# Varying an antibody Fv against UPF0235 protein Desgi_3615

The target is UPF0235 protein Desgi_3615, from Eubacteriales.

Target sequence: MLDIKEDAGGVSIKIRVQPRAAKNQVSGVMEGALKVRLTAPPVDGAANKACCAFVAELLGVAKGRVAISQGHTGRNKTVRVEGLTAGQVLEKLNY

Starting heavy (HC) and light (LC) chains, each numbered sequentially: VH: QVQLQESGPGLVKPSQTLSLTCSFSGFKLNKPLQQVGWIRQPSGKGLEWLAYISVVYPDDYNPSLKSRLTISKDTSKNQVSLKITSVTAADTAVYFCARAFLSVAQYWGQGTLVTVSS VL: DIQMTQSTSSLSASVGDRVTITCRASQRISKALAWYQQKPGKAVKLLIYYTSLLRSGVPSRFSGSGSGTDYTLTISSLQQEDFATYFCQQASSSPLTFGQGTKLEIK

Folding the sequences together gives this model.
């Protein structure tokens, strides 16, 4: 099950990144983390920017509401998303 | 209009293989967080999860029956099948097909009764 | 494996009553808890997922709550059509497991 931590201002979601993919896409859930494939190269700045942009697109929020809170240098990242509940996240992912 | 319809033999003799097919409509099994699979219910008893199949995960089986279960899909026909080998009276149940999201069964078939008897 | 226990197998109530059905997990399940309704001759219906999120089309008299190991389904004003068996299910880890069910009988 996807692990979503919720507080009054938003949610934190674990993300596992696979860089240098053919396209940006969700590829599953693994140990509570949302697996994503990103076209961006495995350079930390590029991967982090692409991760936040893709998560914003998936959840229908402005890019400024999405930031990396943990895992800036690794494939396992925690992403903070402001202004959503866990229910809204799950609804957006149930496409 | 998501619909799932189970098809099975009704009656199976002990030691034989039980084969079930789920035909579904109103969706394709093509999303990474979708699952289709099987849950059973012996008469007057609780629900037992058997297996889920998806497009991105390894097949997921209930370990208590794992050596006897095989789940498979035919995405061109919108079908998912389950085989249970070496059946006994304990396998007598109503068998449900379900579509799930993150392992929560959102849509269920009506179920099909399978009786294992001599 | 995570065992799900519904301590009450049968419960009788009258139309208009507030009914609470409980479900306990043998270990923490991080709110990955669903509730299903089963009526004879009908497909099983998902009512609630992620502890408290109401499935679209489910009447608002149904609600869910809980955390850790202890979860509840509440029907705030029981209706005639709510006569059914209710199951909880954890979706935290494989194997997926169900409670044994609580049959709700209308007096």
């Amino acid at each position: 099950m996807l692990d979503i931590k919720e507080d009054a201002g938003g949610v934190s979601i674990k993300i596992r990144v696979q860089p240098r993919a053919a396209k940006n896409q969700v590829s599953g859930v693994m140990e509570g983390a949302l697996k994503v494939r990103l076209t961006a190269p495995p350079v930390d700045g590029a991967a982090n920017k692409a991760c936040c942009a893709f998560v914003a697109e998936l959840l229908g929020v402005a890019k400024g509401r999405v930031a990396i809170s943990q895992g800036h240098t690794g494939r396992n990242k925690t992403v903070r998303v402001e202004g959503l509940t866990a229910g809204q996240v799950l609804e957006k992912l149930n496409y | 209009q998501v619909q799932l319809q189970e098809s099975g033999p009704g009656l199976v003799k002990p030691s034989q293989t039980l084969s079930l097919t789920c035909s579904f409509s109103g969706f394709k099994l093509n999303k990474p967080l979708q699952q289709v699979g099987w849950i059973r219910q012996p008469s007057g008893k609780g629900l037992e999860w058997l297996a889920y199949i998806s497009v991105v995960y390894p097949d997921d089986y209930n370990p208590s029956l794992k050596s006897r279960l095989t789940i498979s899909k035919d995405t061109s026909k919108n079908q998912v099948s389950l085989k249970i080998t070496s059946v006994t009276a304990a396998d007598t149940a109503v068998y449900f097909c379900a579509r799930a999201f993150l392992s929560v069964a959102q849509y269920w078939g009506q179920g099909t009764l399978v009786t294992v008897s001599s | 494996d995570i065992q799900m226990t519904q301590s009450t197998s049968s419960l009788s109530a009258s139309v208009g009553d507030r009914v609470t059905i409980t479900c306990r997990a043998s270990q923490r399940i991080s709110k990955a808890l669903a509730w299903y309704q089963q009526k004879p001759g009908k497909a099983v219906k998902l009512l609630i997922y992620y502890t408290s999120l109401l499935r679209s089309g489910v009447p608002s008299r149904f609600s869910g709550s809980g955390s850790g190991t202890d979860y509840t389904l509440t029907i705030s004003s029981l209706q005639q059509e709510d006569f059914a068996t209710y199951f909880c299910q954890q979706a935290s880890s494989s194997p997926l497991t169900f409670g044994q069910g609580t049959k709700l009988e209308i007096k």

All structures and outcomes here come from computation, not from laboratory measurement.

## 1. HC Tyr57Glu

In CDR-H2, Tyr57 rests against target Gly28 and hydrogen-bonds to the backbone of target Val29.

The candidate is a better predicted binder and becomes the template for further swaps. Glu57 makes no steady contact, but HC Leu33 now reaches target Leu34. Removing the bulky ring may let the neighboring loop settle against the target's strands.

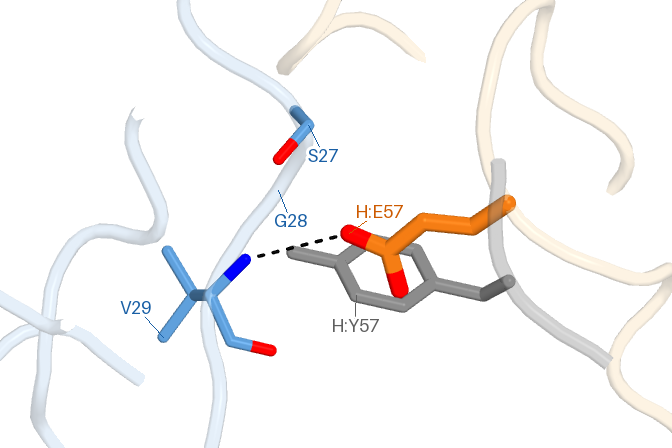
HC Tyr57Glu, with the old side chain gray, the new one orange, and target Ser27, Gly28 and Val29 blue. Throughout, dashed lines are the polar contacts of just the one model drawn; the text goes by what most predictions agree on, which may be fewer bonds.

## 2. HC Leu102Met

In the template, Leu102 of CDR-H3 touches only target Met1.

This swap gives a better predicted binder and is kept. Met102 contacts target Met1, Leu2, Val29, Leu90 and Leu93, while HC Phe101 leaves target Leu90. Methionine's long, flexible chain probably reaches into this hydrophobic cluster more easily than branched leucine.

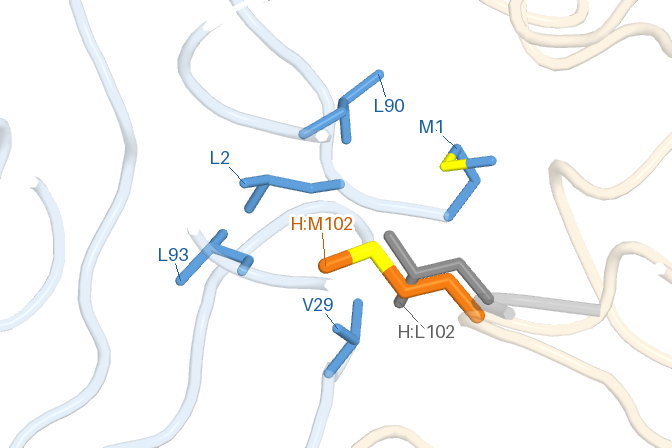
HC Leu102Met among target Met1, Leu2, Val29, Leu90 and Leu93.

## 3. LC Tyr49Ala

Framework residue Tyr49 lies against Leu90, in a target helix.

The result is a far poorer predicted binder, so tyrosine stays. Ala49 and HC Phe101 now touch target Tyr95, which HC Lys31 loses. The rearrangement suggests that the large ring helps support the surrounding interface in a way a methyl group cannot.

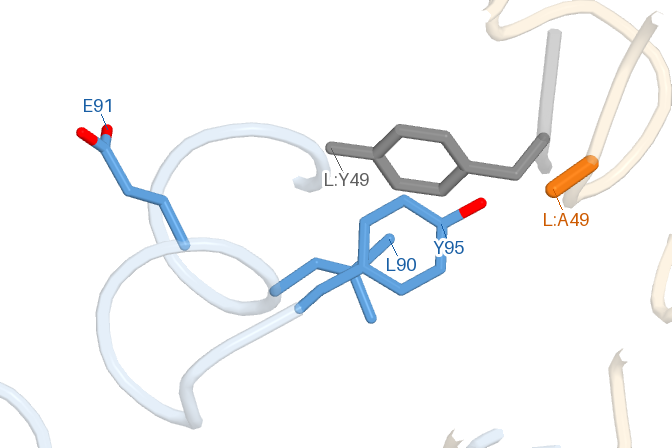
LC Tyr49Ala near target Leu90, Glu91 and Tyr95.

## 4. LC Ser52Asn

Ser52, in CDR-L2, has no steady contact with the target.

Predicted binding is about the same, and the template stands. Asn52 does not engage the target either, so exchanging these small polar groups probably matters little.

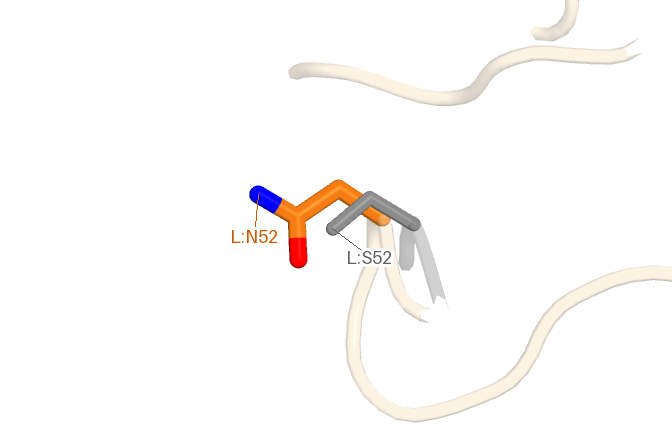
LC Ser52Asn, with no target residue close enough to draw.

## 5. HC Phe101Ser

Phe101 of CDR-H3 leans on target Leu93 and Asn94.

Serine makes a poorer predicted binder and is dropped. Ser101, HC Met102 and HC Val104 meet target Tyr95 in place of HC Lys31. Met102 gains a backbone hydrogen bond with target Met1 but loses target Leu2 and Leu93. The aromatic ring likely helps seat CDR-H3 against the end of the helix.

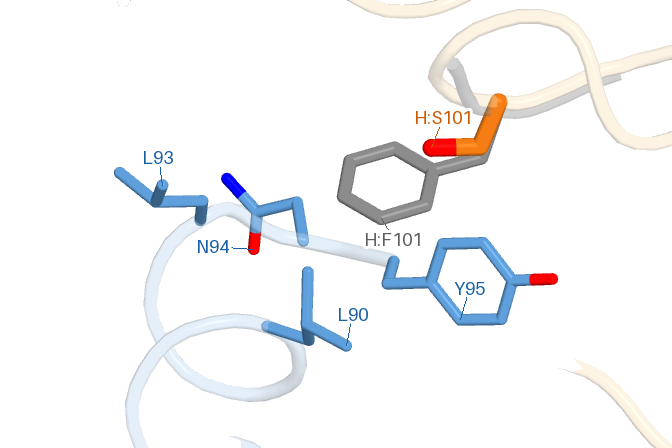
HC Phe101Ser beside target Leu90, Leu93, Asn94 and Tyr95.

## 6. HC Gln34His + HC Val56Leu

Gln34 in CDR-H1 has no steady target partner, while Val56 in CDR-H2 touches target Ser27.

Together the swaps yield a better predicted binder, the new template. His34 hydrogen-bonds to target Asn94, and Leu56 stays on Ser27. HC Glu57 now touches Ser27 too and forms a salt bridge with target Lys35, while LC Tyr49 leaves target Leu90. The new polar pairings may explain the gain, though neither swap can be credited alone.

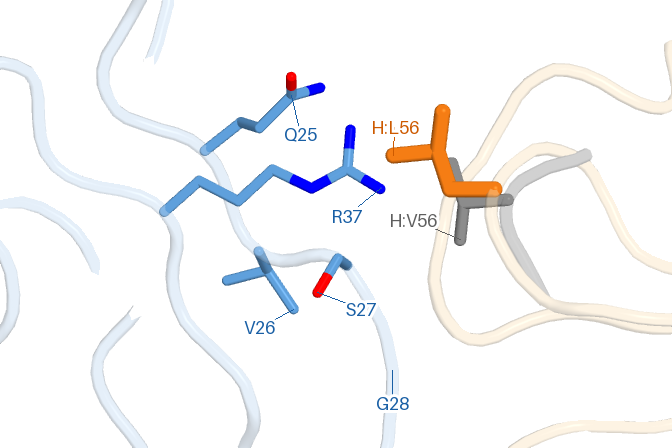
HC Val56Leu near target Gln25, Val26, Ser27, Gly28 and Arg37.

## 7. LC Thr51Ala

Thr51 sits in CDR-L2 without a lasting target contact.

The candidate is a comparable predicted binder and is not carried forward. Ala51 also lacks a partner, although HC His34 adds packing against target Asn94. Threonine's hydroxyl seems dispensable here.

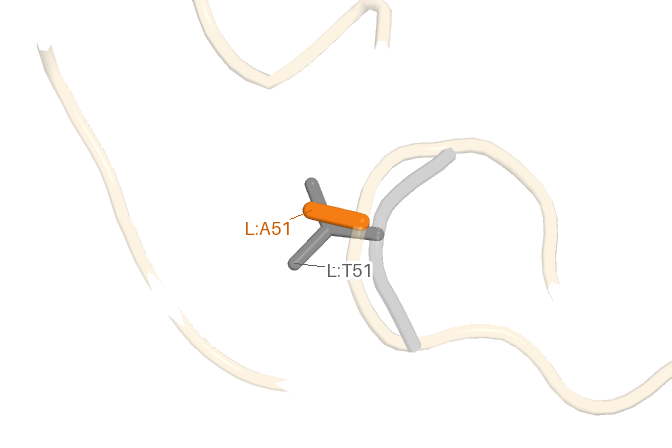
LC Thr51Ala, with no target residue within drawing range.

## 8. LC Ala32Val

The methyl group of Ala32, in CDR-L1, meets target Met1.

With valine the Fv is a poorer predicted binder, so alanine remains. Val32 still touches Met1, but LC Tyr50 loses that residue and LC Ser30 loses target Asp3. HC Met102 gains a backbone hydrogen bond to Met1, and LC Tyr49 regains target Leu90. The extra bulk may nudge the target's N-terminus out of position.

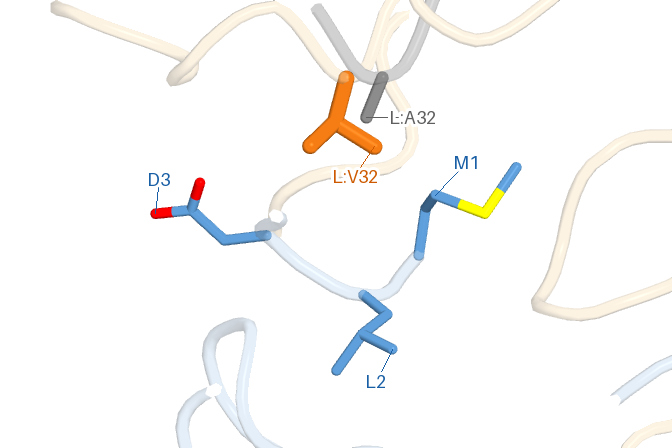
LC Ala32Val beside target Met1, Leu2 and Asp3.

## 9. HC Met102Leu

This swap restores leucine where Met102 contacts target Met1, Leu2, Val29, Leu90 and Leu93.

The reversal is a poorer predicted binder and is discarded. Leu102 only grazes Met1, Val29 and Leu90. HC Val104 loses Met1, and HC Glu57 loses its packing against target Ser27 and Lys35. As in candidate 2, shape appears to matter beyond hydrophobicity.

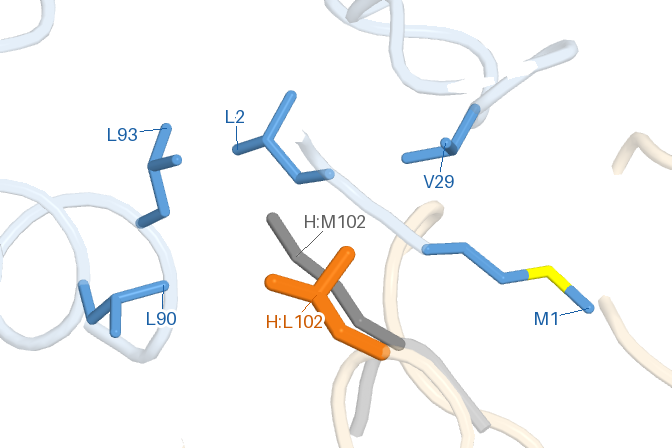
HC Met102Leu among target Met1, Leu2, Val29, Leu90 and Leu93.

## 10. HC Leu33Ala

Leu33 of CDR-H1 spans the target's strand residues Val26, Gly28 and Leu34 and its helical Leu93.

A poorer predicted binder results, and leucine is retained. Ala33 merely brushes Leu93, and target Leu90 passes from HC Met102 to HC Phe101. Alanine is probably too short to fill this nonpolar patch.

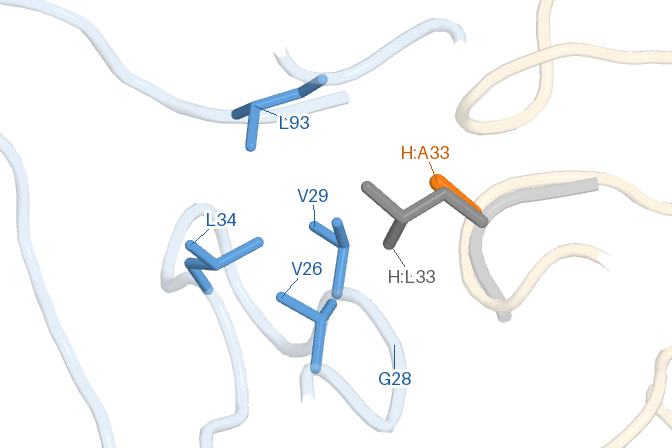
HC Leu33Ala facing target Val26, Gly28, Val29, Leu34 and Leu93.

## 11. LC Arg55Gln

Arg55 of CDR-L2 makes no consistent contact with the target.

Predicted binding hardly moves, leaving the template unchanged. Gln55 is likewise unengaged, which suggests that the positive charge contributes little.

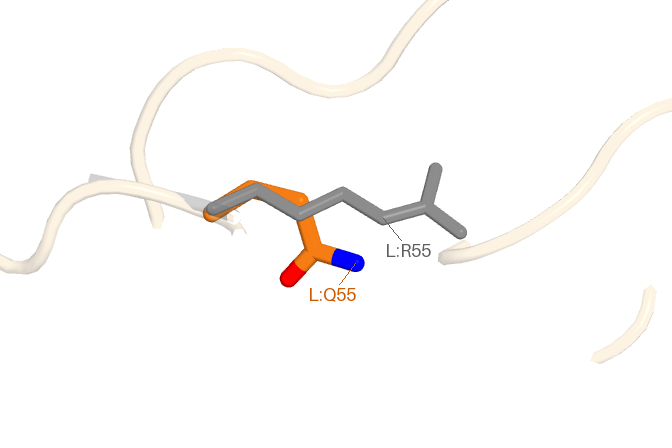
LC Arg55Gln, with no target residue near enough to show.

## 12. HC Pro32His

Pro32, in CDR-H1, sits against target Val26 and Ser27.

Histidine gives a poorer predicted binder and is set aside. His32 keeps Val26 but loses Ser27, while HC His34 adds packing against target Asn94. Proline's compact, rigid ring may hold the loop in a shape that matches this strand.

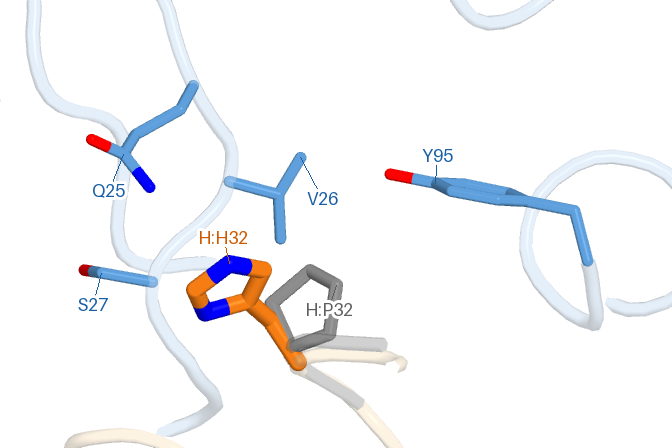
HC Pro32His near target Gln25, Val26, Ser27 and Tyr95.

## 13. HC Glu57Trp

Glu57 touches target Ser27, Gly28 and Lys35, forming a salt bridge with the lysine.

This candidate is a poorer predicted binder, so glutamate stays. Trp57 lies on target Gly28 and Val29 and hydrogen-bonds to the Ser27 backbone, but the salt bridge is gone. Tyrosine also trailed glutamate, even before that bridge appeared, so both charge and lower bulk may count.

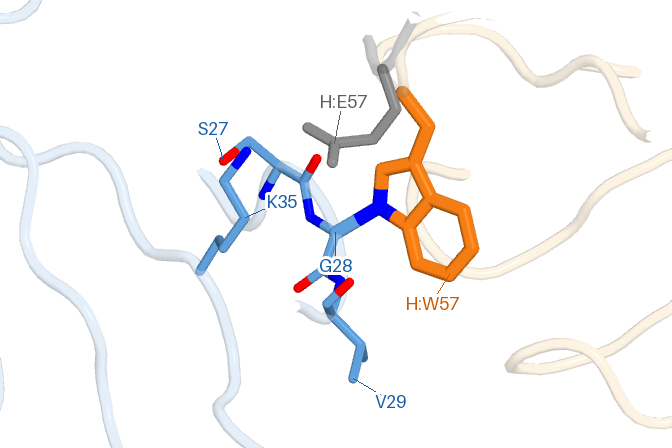
HC Glu57Trp beside target Ser27, Gly28, Val29 and Lys35.

## 14. HC Leu33Val + HC Val104Leu

Leu33 contacts target Val26, Gly28, Leu34 and Leu93, and Val104 of CDR-H3 touches target Met1.

The pair makes a far poorer predicted binder, and neither swap is kept. Val33 only skims Val26 and Leu93, while Leu104 remains on Met1. Target Leu90 trades HC Met102 for HC Phe101 and LC Tyr49, and LC Ser30 loses target Asp3. Shorter reach at position 33 would agree with candidate 10, but Leu104 may share responsibility.

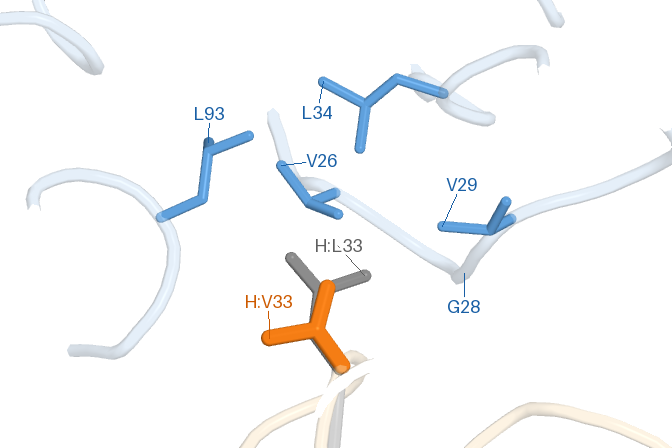
HC Leu33Val facing target Val26, Gly28, Val29, Leu34 and Leu93.

## 15. HC Pro32Met + LC Leu53Tyr

Pro32 meets target Val26 and Ser27, while Leu53 of CDR-L2 covers Gly87 in the target helix.

The template holds, as this is a much poorer predicted binder. Both new residues retain those partners, and Tyr53 adds a hydrogen bond to the Gly87 backbone. Elsewhere, HC Glu57, HC Met102 and LC Ser30 lose target Ser27, Leu90 and Asp3, respectively, though HC His34 and LC Tyr49 gain packing. The larger side chains may shift the whole fit, but their effects cannot be separated.

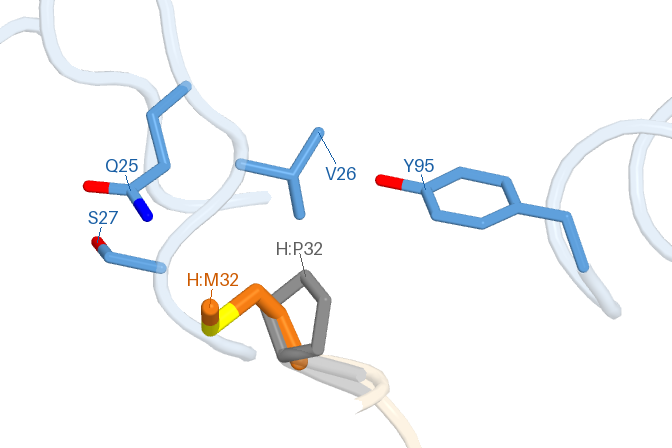
HC Pro32Met near target Gln25, Val26, Ser27 and Tyr95.

## 16. HC Leu56Val + HC Met102Gln

Leu56 touches target Ser27, and Met102 occupies the target's hydrophobic cluster.

These swaps produce a poorer predicted binder and are not adopted. Val56 keeps Ser27, but HC Glu57 loses packing against target Ser27, Gly28 and Lys35. Gln102 touches target Met1 and Val29 and hydrogen-bonds to the Leu2 backbone, giving up Leu90 and Leu93. A polar amide probably suits this cluster less well, although either swap could contribute.

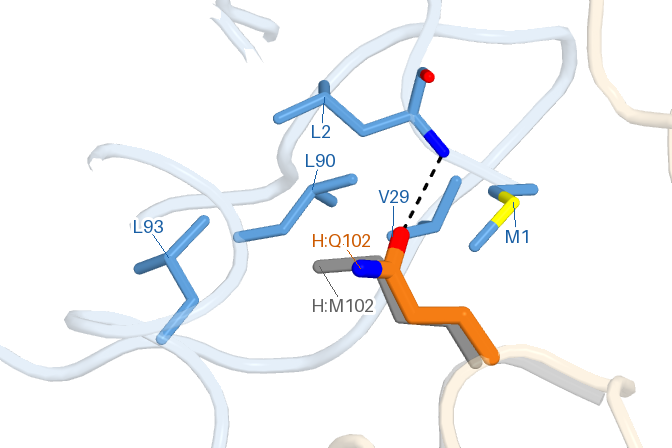
HC Met102Gln among target Met1, Leu2, Val29, Leu90 and Leu93.

## What the predictions favor

Candidate 6 is the best overall and a far better predicted binder than the start. It carries HC Gln34His + HC Val56Leu + HC Tyr57Glu + HC Leu102Met, and its interface is modelled with confidence.

Final sequence: VH: QVQLQESGPGLVKPSQTLSLTCSFSGFKLNKPLHQVGWIRQPSGKGLEWLAYISVLEPDDYNPSLKSRLTISKDTSKNQVSLKITSVTAADTAVYFCARAFMSVAQYWGQGTLVTVSS VL: DIQMTQSTSSLSASVGDRVTITCRASQRISKALAWYQQKPGKAVKLLIYYTSLLRSGVPSRFSGSGSGTDYTLTISSLQQEDFATYFCQQASSSPLTFGQGTKLEIK

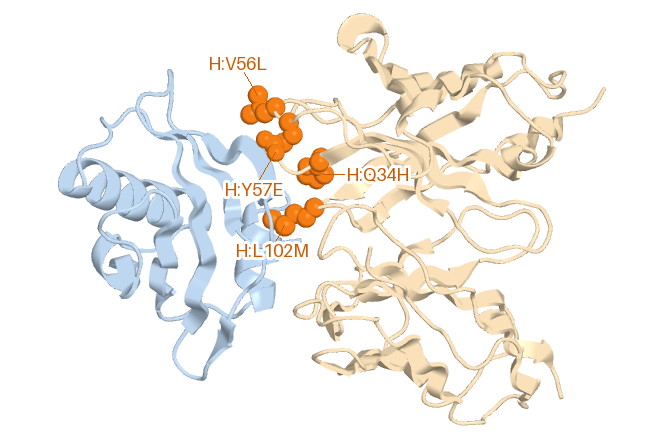
The final complex, with the target pale blue, the binder pale orange and the changed side chains as orange spheres.

The predictions favor a nonpolar core with enough reach: flexible methionine at HC 102 between the target's N-terminus and helix, leucine at HC 33 across its strands, and phenylalanine at HC 101 against target Leu93 and Asn94. Around that core, they favor glutamate at HC 57 near target Lys35. Histidine at HC 34, facing target Asn94, and leucine at HC 56, on target Ser27, improve predicted binding as a pair.

They also favor keeping rigid proline at HC 32, small alanine at LC 32 and aromatic tyrosine at LC 49, while the swaps tried at LC 51, 52 and 55 make little difference. They argue against shortening HC 33, removing the ring at HC 101 or LC 49, adding bulk at position 32 of either chain, placing a large aromatic at HC 57, and using leucine or, less certainly, glutamine at HC 102.